# A nanobody against a Micromonosporaceae anti-sigma factor antagonist

The starting design is a 115-residue nanobody that sets all three CDR loops against a largely helical face of its target, an anti-sigma factor antagonist from Micromonosporaceae. Every structure and binding outcome here is a computed prediction, not a measurement.

Target: MRIVRLDDGPVTRLQLAGELDLDTGDEFEEQVARVLGDRPGELIVDLGAVTFCDSSGIDVLLAAWETAAKARVGFRVTRATGIVLRSLTVTGVHDLLSGSDREPADGRA

Starting design: QLQLVESGGGLVQAGGSMRLSCAASRNDNIAFMGWHRQAPGKQRELVAKIYGNYIRYADSVKGRFTISRDNTKNTVYLQMNSLKVEDTAVYYCAAREMYIFDDYWGQGTQVTVSS

Predicted structure:
Amino acid sequence: MRIVRLDDGPVTRLQLAGELDLDTGDEFEEQVARVLGDRPGELIVDLGAVTFCDSSGIDVLLAAWETAAKARVGFRVTRATGIVLRSLTVTGVHDLLSGSDREPADGRA
Amino acid sequence: QLQLVESGGGLVQAGGSMRLSCAASRNDNIAFMGWHRQAPGKQRELVAKIYGNYIRYADSVKGRFTISRDNTKNTVYLQMNSLKVEDTAVYYCAAREMYIFDDYWGQGTQVTVSS
Repeated sequence: MRIVRLDDGPVTRLQLAGELDLDTGDEFEEQVARVLGDRPGELIVDLGAVTFCDSSGIDVLLAAWETAAKARVGFRVTRATGIVLRSLTVTGVHDLLSGSDREPADGRA
Repeated sequence: QLQLVESGGGLVQAGGSMRLSCAASRNDNIAFMGWHRQAPGKQRELVAKIYGNYIRYADSVKGRFTISRDNTKNTVYLQMNSLKVEDTAVYYCAAREMYIFDDYWGQGTQVTVSS
């Protein structure tokens, strides 16, 4: 897995590429901890280049969402496609992970 | 505000079963519901959480406990089978709404497993 961090004012984006699974989850969690340590306004996890996400991948995304809330940092995933989008949708976590939990009208209008 | 009402705790013999219930005052915009427990002298620990259709369990309860949701009653259940003395704890219902950073907690219900 490759992870690229981009900072744009109060927003930090982590661009993930490859597979999000048991073998790669720890690297993702380490990057999330570093981003949250900087206390951005929002962390965006960009899944546009993620090709596979299993239950271990879903676990680390949910953990990141929970940890961001404890740090008072907005959190969302974006750009999931194909089998990754299907996996998030079938498990019922896509709306949770992709929605703005602070301002639904702004993030979805 | 979201209100959580727990029920179903009490005394049970080891090897027995018990079901806990947690009713939420509403079911819209709930991101997760679940259970934590705190045994005497220990930190509060996750037991089970349900996020939509996705379920996580603590390793110590896998295969013995089952979390479920009643789609019609805004209620989550914890079915506890094959109970052990070490399952003795106060069990807390927890939930989070989509627009709130903080978790909501019930008042807790005592589960005591006797040998």

Numbering is sequential along each chain and follows no antibody scheme. In CDR1, A31 and F32 rest on target W65. In CDR2, Y51 and Y54 lie against nonpolar side chains around target L62, while binder K49 and R56 pair with nearby acids. In CDR3, F101 and D102 meet target R72. Each trial mutates the best design so far, called the template.

## Trial 1: G52P, Y99T, D102A

Binder G52 grazes target T91 and G92, Y99 rests on target D101 and P104, and D102 pairs with target R72. Replacing them with proline, threonine and alanine is predicted to strongly disfavor binding. No reliable pose emerges, though a constrained backbone, a missing ring or a lost charge could each contribute.

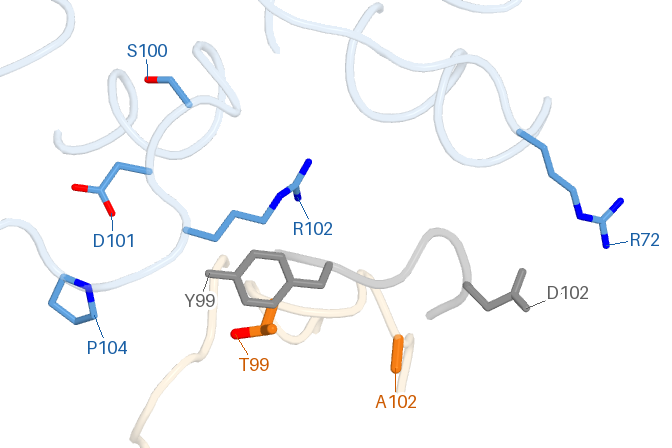
Y99T and D102A near target R72, D101 and P104, with old side chains gray, new ones orange and target residues blue. Only one of the repeated predictions is pictured each time, with dashes for its possible hydrogen bonds; the text goes by what most predictions agree on, which may be fewer bonds.

## Trial 2: G52L, Y99V

Leucine replaces the glycine beside target T91, and valine replaces the tyrosine on target D101 and P104. Compared with the template, the variant shows a large loss of predicted affinity. Its placement is uncertain, so crowding at binder position 52 is only a possibility.

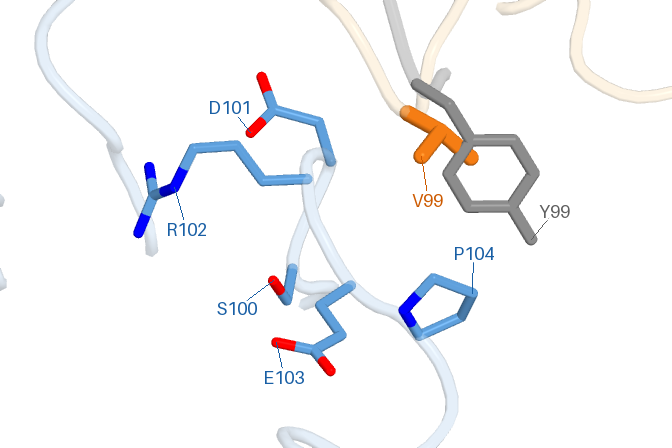
Y99V, laid onto the template's pose, near target D101 and P104.

## Trial 3: G52L, Y99R

The same leucine now accompanies an arginine in place of the ring on target D101 and P104. The modeled interaction loses much of its strength, and the pose is again unresolved. Any attraction to target D101 appears insufficient to compensate.

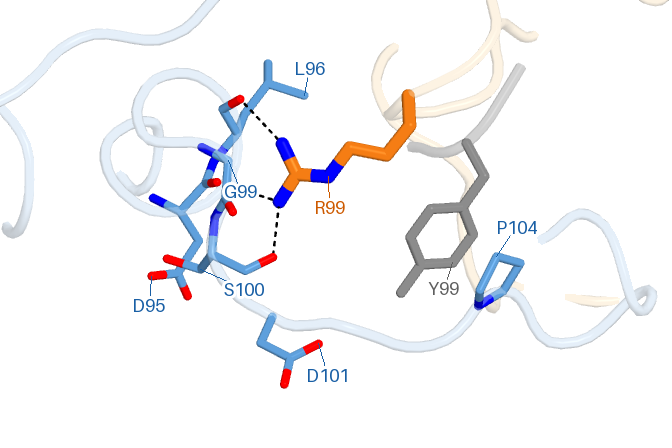
Y99R near target D95, D101 and P104.

## Trial 4: I55P, R56K

Binder I55 has no steady contact, while R56 forms salt bridges with target D59 and E66. With proline and lysine there, predicted affinity rises, and the variant becomes the template.

P55 also makes no steady contact, K56 bridges only target D59, and binder Y54 loses its backbone hydrogen bond to target T91. These contacts do not explain the gain, although proline may help preorganize CDR2.

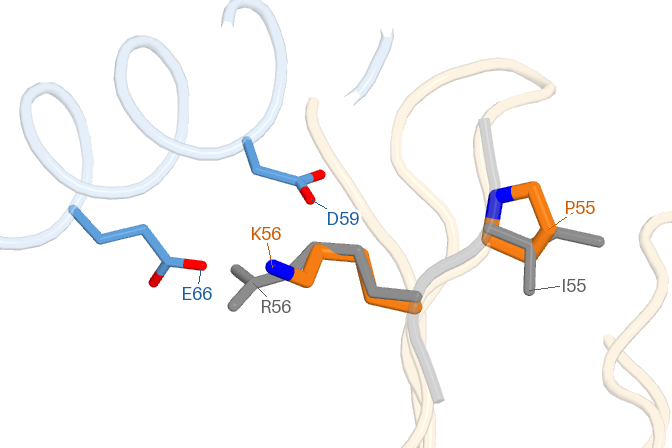
R56K and I55P with target D59 and E66.

## Trial 5: F32M, N53Y, F101Y

Binder F32 leans on target W65, N53 now only brushes target T91, and F101 covers target A69, R72 and V73. The predicted effect of the three mutations is highly favorable, and all are carried forward.

M32 stays on target W65. Y53 lies against target T91 and shares a backbone hydrogen bond with it, Y101 adds a hydrogen bond to the backbone of target G74, and binder A31 reaches target L96. Broader packing plausibly helps, but no single mutation can be credited.

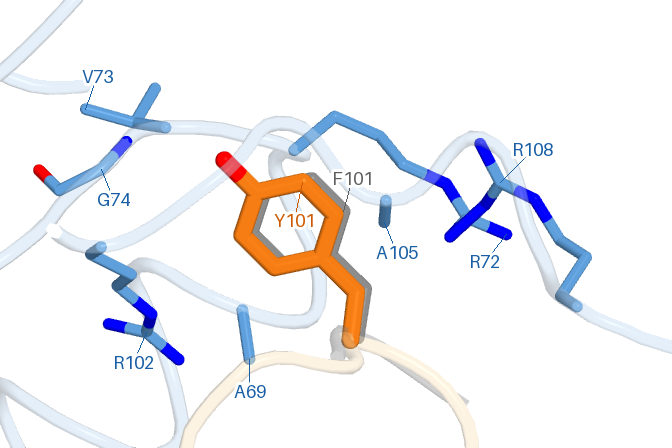
F101Y among target A69, R72, V73 and G74.

## Trial 6: A31Y, M98N

Binder A31 touches target W65 and L96, and M98 touches target D95 and L96. Given tyrosine and asparagine in their places, the variant is expected to fall far short of the template.

Y31 keeps alanine's partners, but N98 has no steady contact. Binder Y101 leaves target V73, although Y54 regains its backbone bond to target T91. Asparagine may be too short and polar to replace methionine's packing.

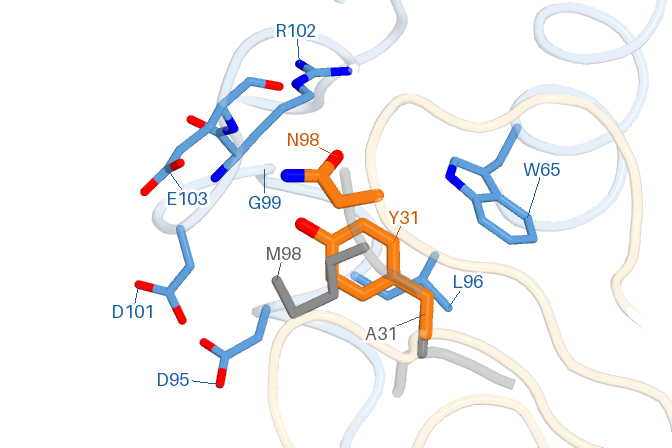
A31Y and M98N near target W65, D95 and L96.

## Trial 7: K56M, Y101F

These mutations remove the charge paired with target D59 and the hydroxyl at the ring bonded to target G74. Together they are predicted to favor binding, and the variant becomes the template.

M56 lies against target D59, and F101 contacts target A69, R72, V73 and G74. Packing seems sufficient at both sites, perhaps because the polar groups scarcely repay the cost of shedding water.

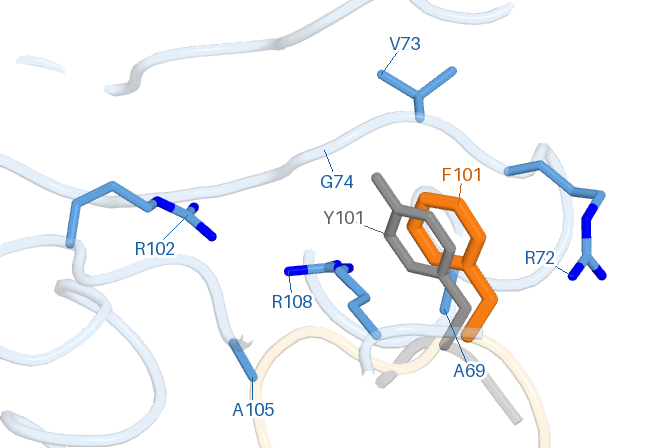
Y101F among target A69, R72, V73 and G74.

## Trial 8: Y51F, Y54F, R96S

Binder Y51 hydrogen-bonds to target E66, and Y54 to target D59 and the S55 backbone. Binder R96 leans on target W65 and pairs with E66. Against the template, the mutant shows a steep loss of predicted affinity.

Both phenylalanines still pack but lack the hydrogen bonds. S96 only grazes target W65, and binder M32 leaves it. The lost polar bonds are a likely cause, despite a new contact between binder M56 and target L62.

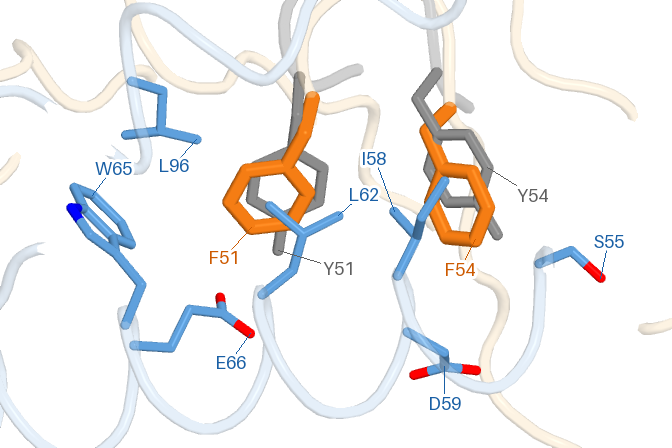
Y54F and Y51F near target S55, D59, L62 and E66.

## Trial 9: G52D, R96K, Y99N

Binder G52 skims target T91, G92 and L96, R96 holds target W65 and E66, and Y99 now lies on target G99 and E103, bonding to the G99 backbone. With the mutations, the modeled interaction weakens greatly.

D52 presses on target G92, and neighboring binder Y53 loses its backbone bond, suggesting little room for a side chain. K96 keeps target W65 without the salt bridge, and N99 shifts to target R102.

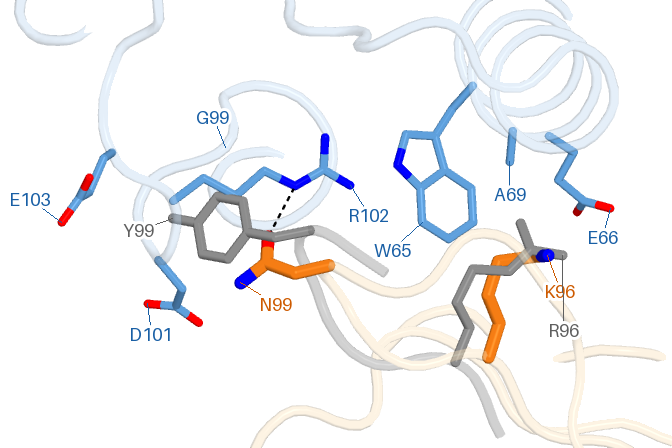
Y99N and R96K near target W65, E66, G99 and R102.

## Trial 10: Y51V, Y54Q

Besides making hydrogen bonds, these binder tyrosines together cover target I58, L62, W65, T91, V93 and L96. The variant's predicted affinity sinks far below the template's. V51 retains only target L62 and W65, and Q54 makes glancing contacts. Neither seems able to fill the space of a ring.

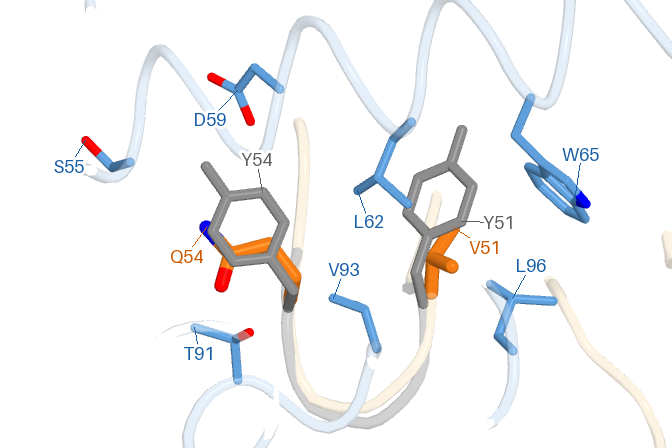
Y51V and Y54Q near target D59, L62, W65 and T91.

## Trial 11: Y51F, M98G, Y99S

Binder Y51 bonds to target E66, M98 rests on target L96 and G99, and Y99 on target G99 and E103. The computed effect of the mutations is severely detrimental.

F51 keeps its packing without the hydrogen bond. G98 scarcely reaches target R102, S99 settles against it, and binder R96 loses its salt bridge. Weaker anchoring of both loops probably contributes.

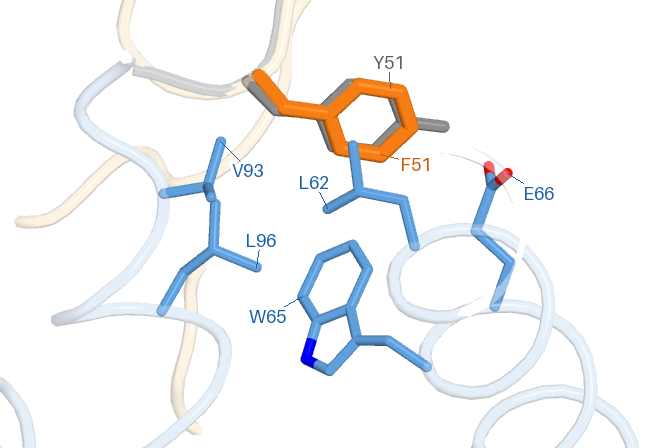
Y51F among target L62, W65, E66 and L96.

## Trial 12: R96E, Y99F

One mutation reverses the charge facing target E66, and the other removes the hydroxyl from the ring on target G99. The variant is expected to bind far less well than the template. It has no dependable pose, but repulsion between the glutamates is a reasonable suspicion.

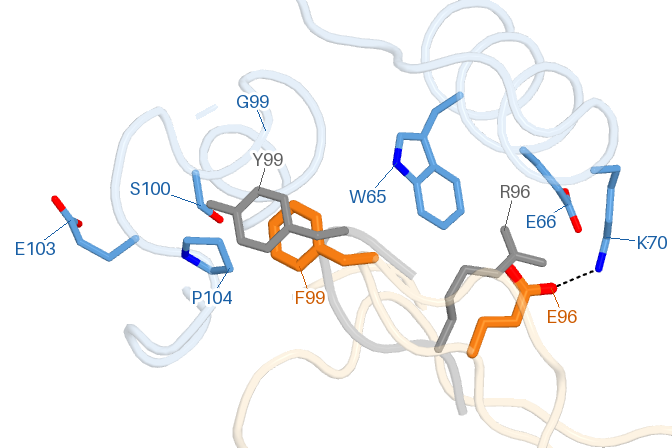
Y99F and R96E near target W65, E66, G99 and E103.

## Trial 13: Y53N, I100G, F101Y

Binder Y53 covers target T91 and G92, I100 has no steady contact, and F101 lies on target A69 and R72 through G74. The mutations are predicted to disfavor binding.

N53 keeps the backbone bond but loses the packing, and Y101 retains only target A69 and R72. G100 may loosen CDR3. Tyrosine at 101 accompanies a gain in trial 5, so its effect may depend on context.

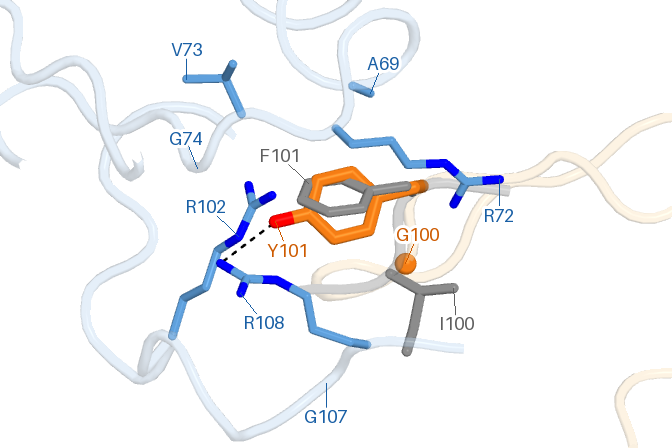
F101Y and I100G near target A69, R72, V73 and G74.

## Trial 14: Y51K, Y54F, M56G

Binder Y51 and Y54 flank target L62, and M56 touches target D59. Relative to the template, the mutant shows a large drop in predicted affinity and cannot be placed reliably. Lysine may suit the nonpolar patch poorly, while the other mutations remove a hydroxyl and packing surface.

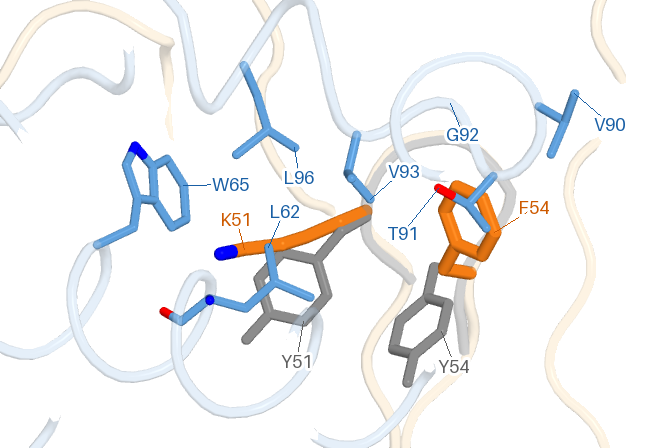
Y51K and Y54F, laid onto the template's pose, near target L62, W65 and T91.

## Trial 15: Y53T, Y99P

Binder Y53 lies on target T91 and G92, and Y99 on target G99 and E103. With threonine and proline, the modeled interaction is much weaker. No trustworthy pose shows why, though both rings are gone and proline could reshape CDR3.

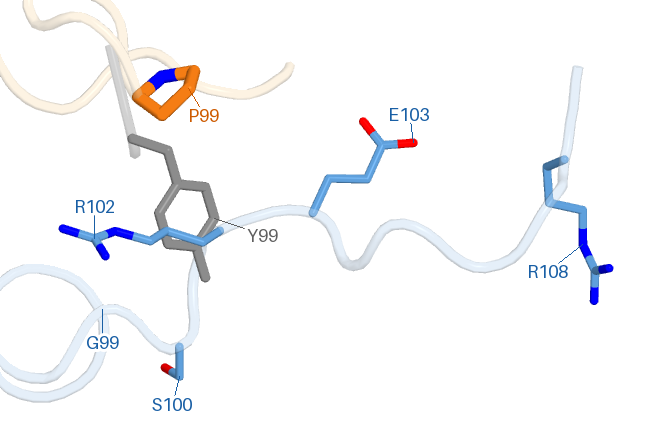
Y99P near target G99, R102 and E103.

## Trial 16: Y51M, Y99Q

Flexible chains replace the binder rings that hydrogen-bond to target E66 and G99. Predicted affinity falls far below the template's. The pose is uncertain, leaving lost aromatic packing as a tentative explanation.

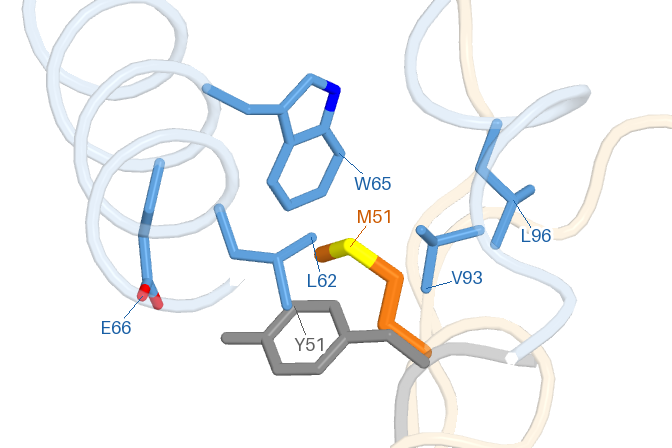
Y51M among target L62, W65, E66 and L96.

## Trial 17: Y54N, Y99L

Binder Y54 bonds to target S55 and D59, and Y99 to target G99. The predicted effect of asparagine and leucine is strongly detrimental. No clear pose results, but asparagine probably lacks the reach to combine those bonds with packing.

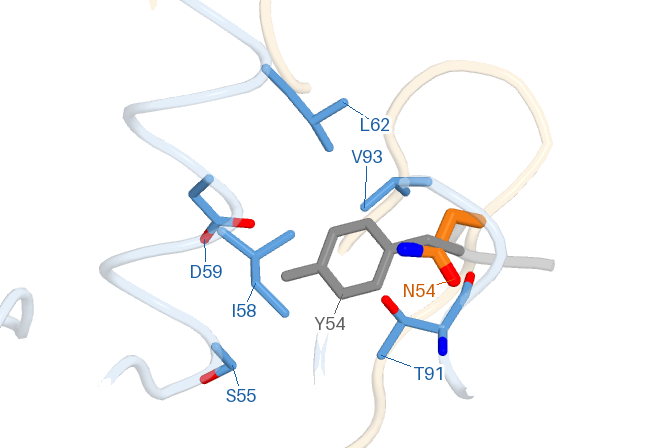
Y54N near target S55, I58, D59 and L62.

## What the target wants

The best design comes from trial 7. It carries F32M, N53Y, I55P and R56M, has a confidently modeled interface, and is predicted to bind far better than the start.

Final design: QLQLVESGGGLVQAGGSMRLSCAASRNDNIAMMGWHRQAPGKQRELVAKIYGYYPMYADSVKGRFTISRDNTKNTVYLQMNSLKVEDTAVYYCAAREMYIFDDYWGQGTQVTVSS

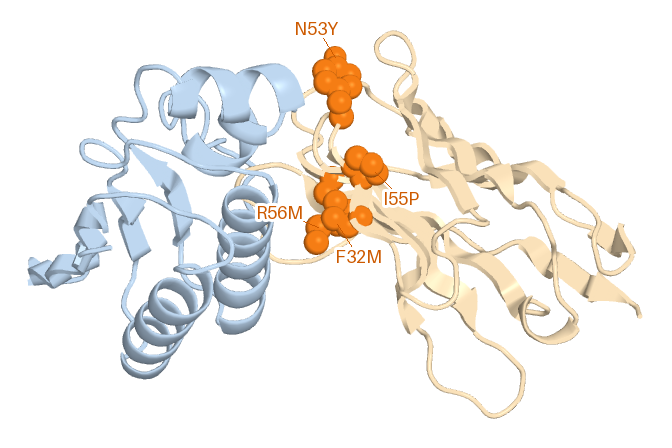
The final complex, with the target pale blue, the binder pale orange and side chains that differ from the start as orange spheres.

The predictions favor tyrosines at binder positions 51 and 54, which cover the nonpolar patch around target L62 while bonding to target E66 and D59. They also favor glycine at binder 52, a ring at 53 against target T91, and proline at 55. Methionine serves at binder 32, 56 and 98, as does phenylalanine at 101. The favored design pairs binder K49 and R96 with target E66, and binder D102 with target R72.

The predictions argue against adding a side chain at binder 52, stripping rings or hydroxyls from 51 and 54, shortening M98, or replacing R96 or Y99. Because every trial combines mutations, these preferences are inferences from patterns, and none is an isolated effect.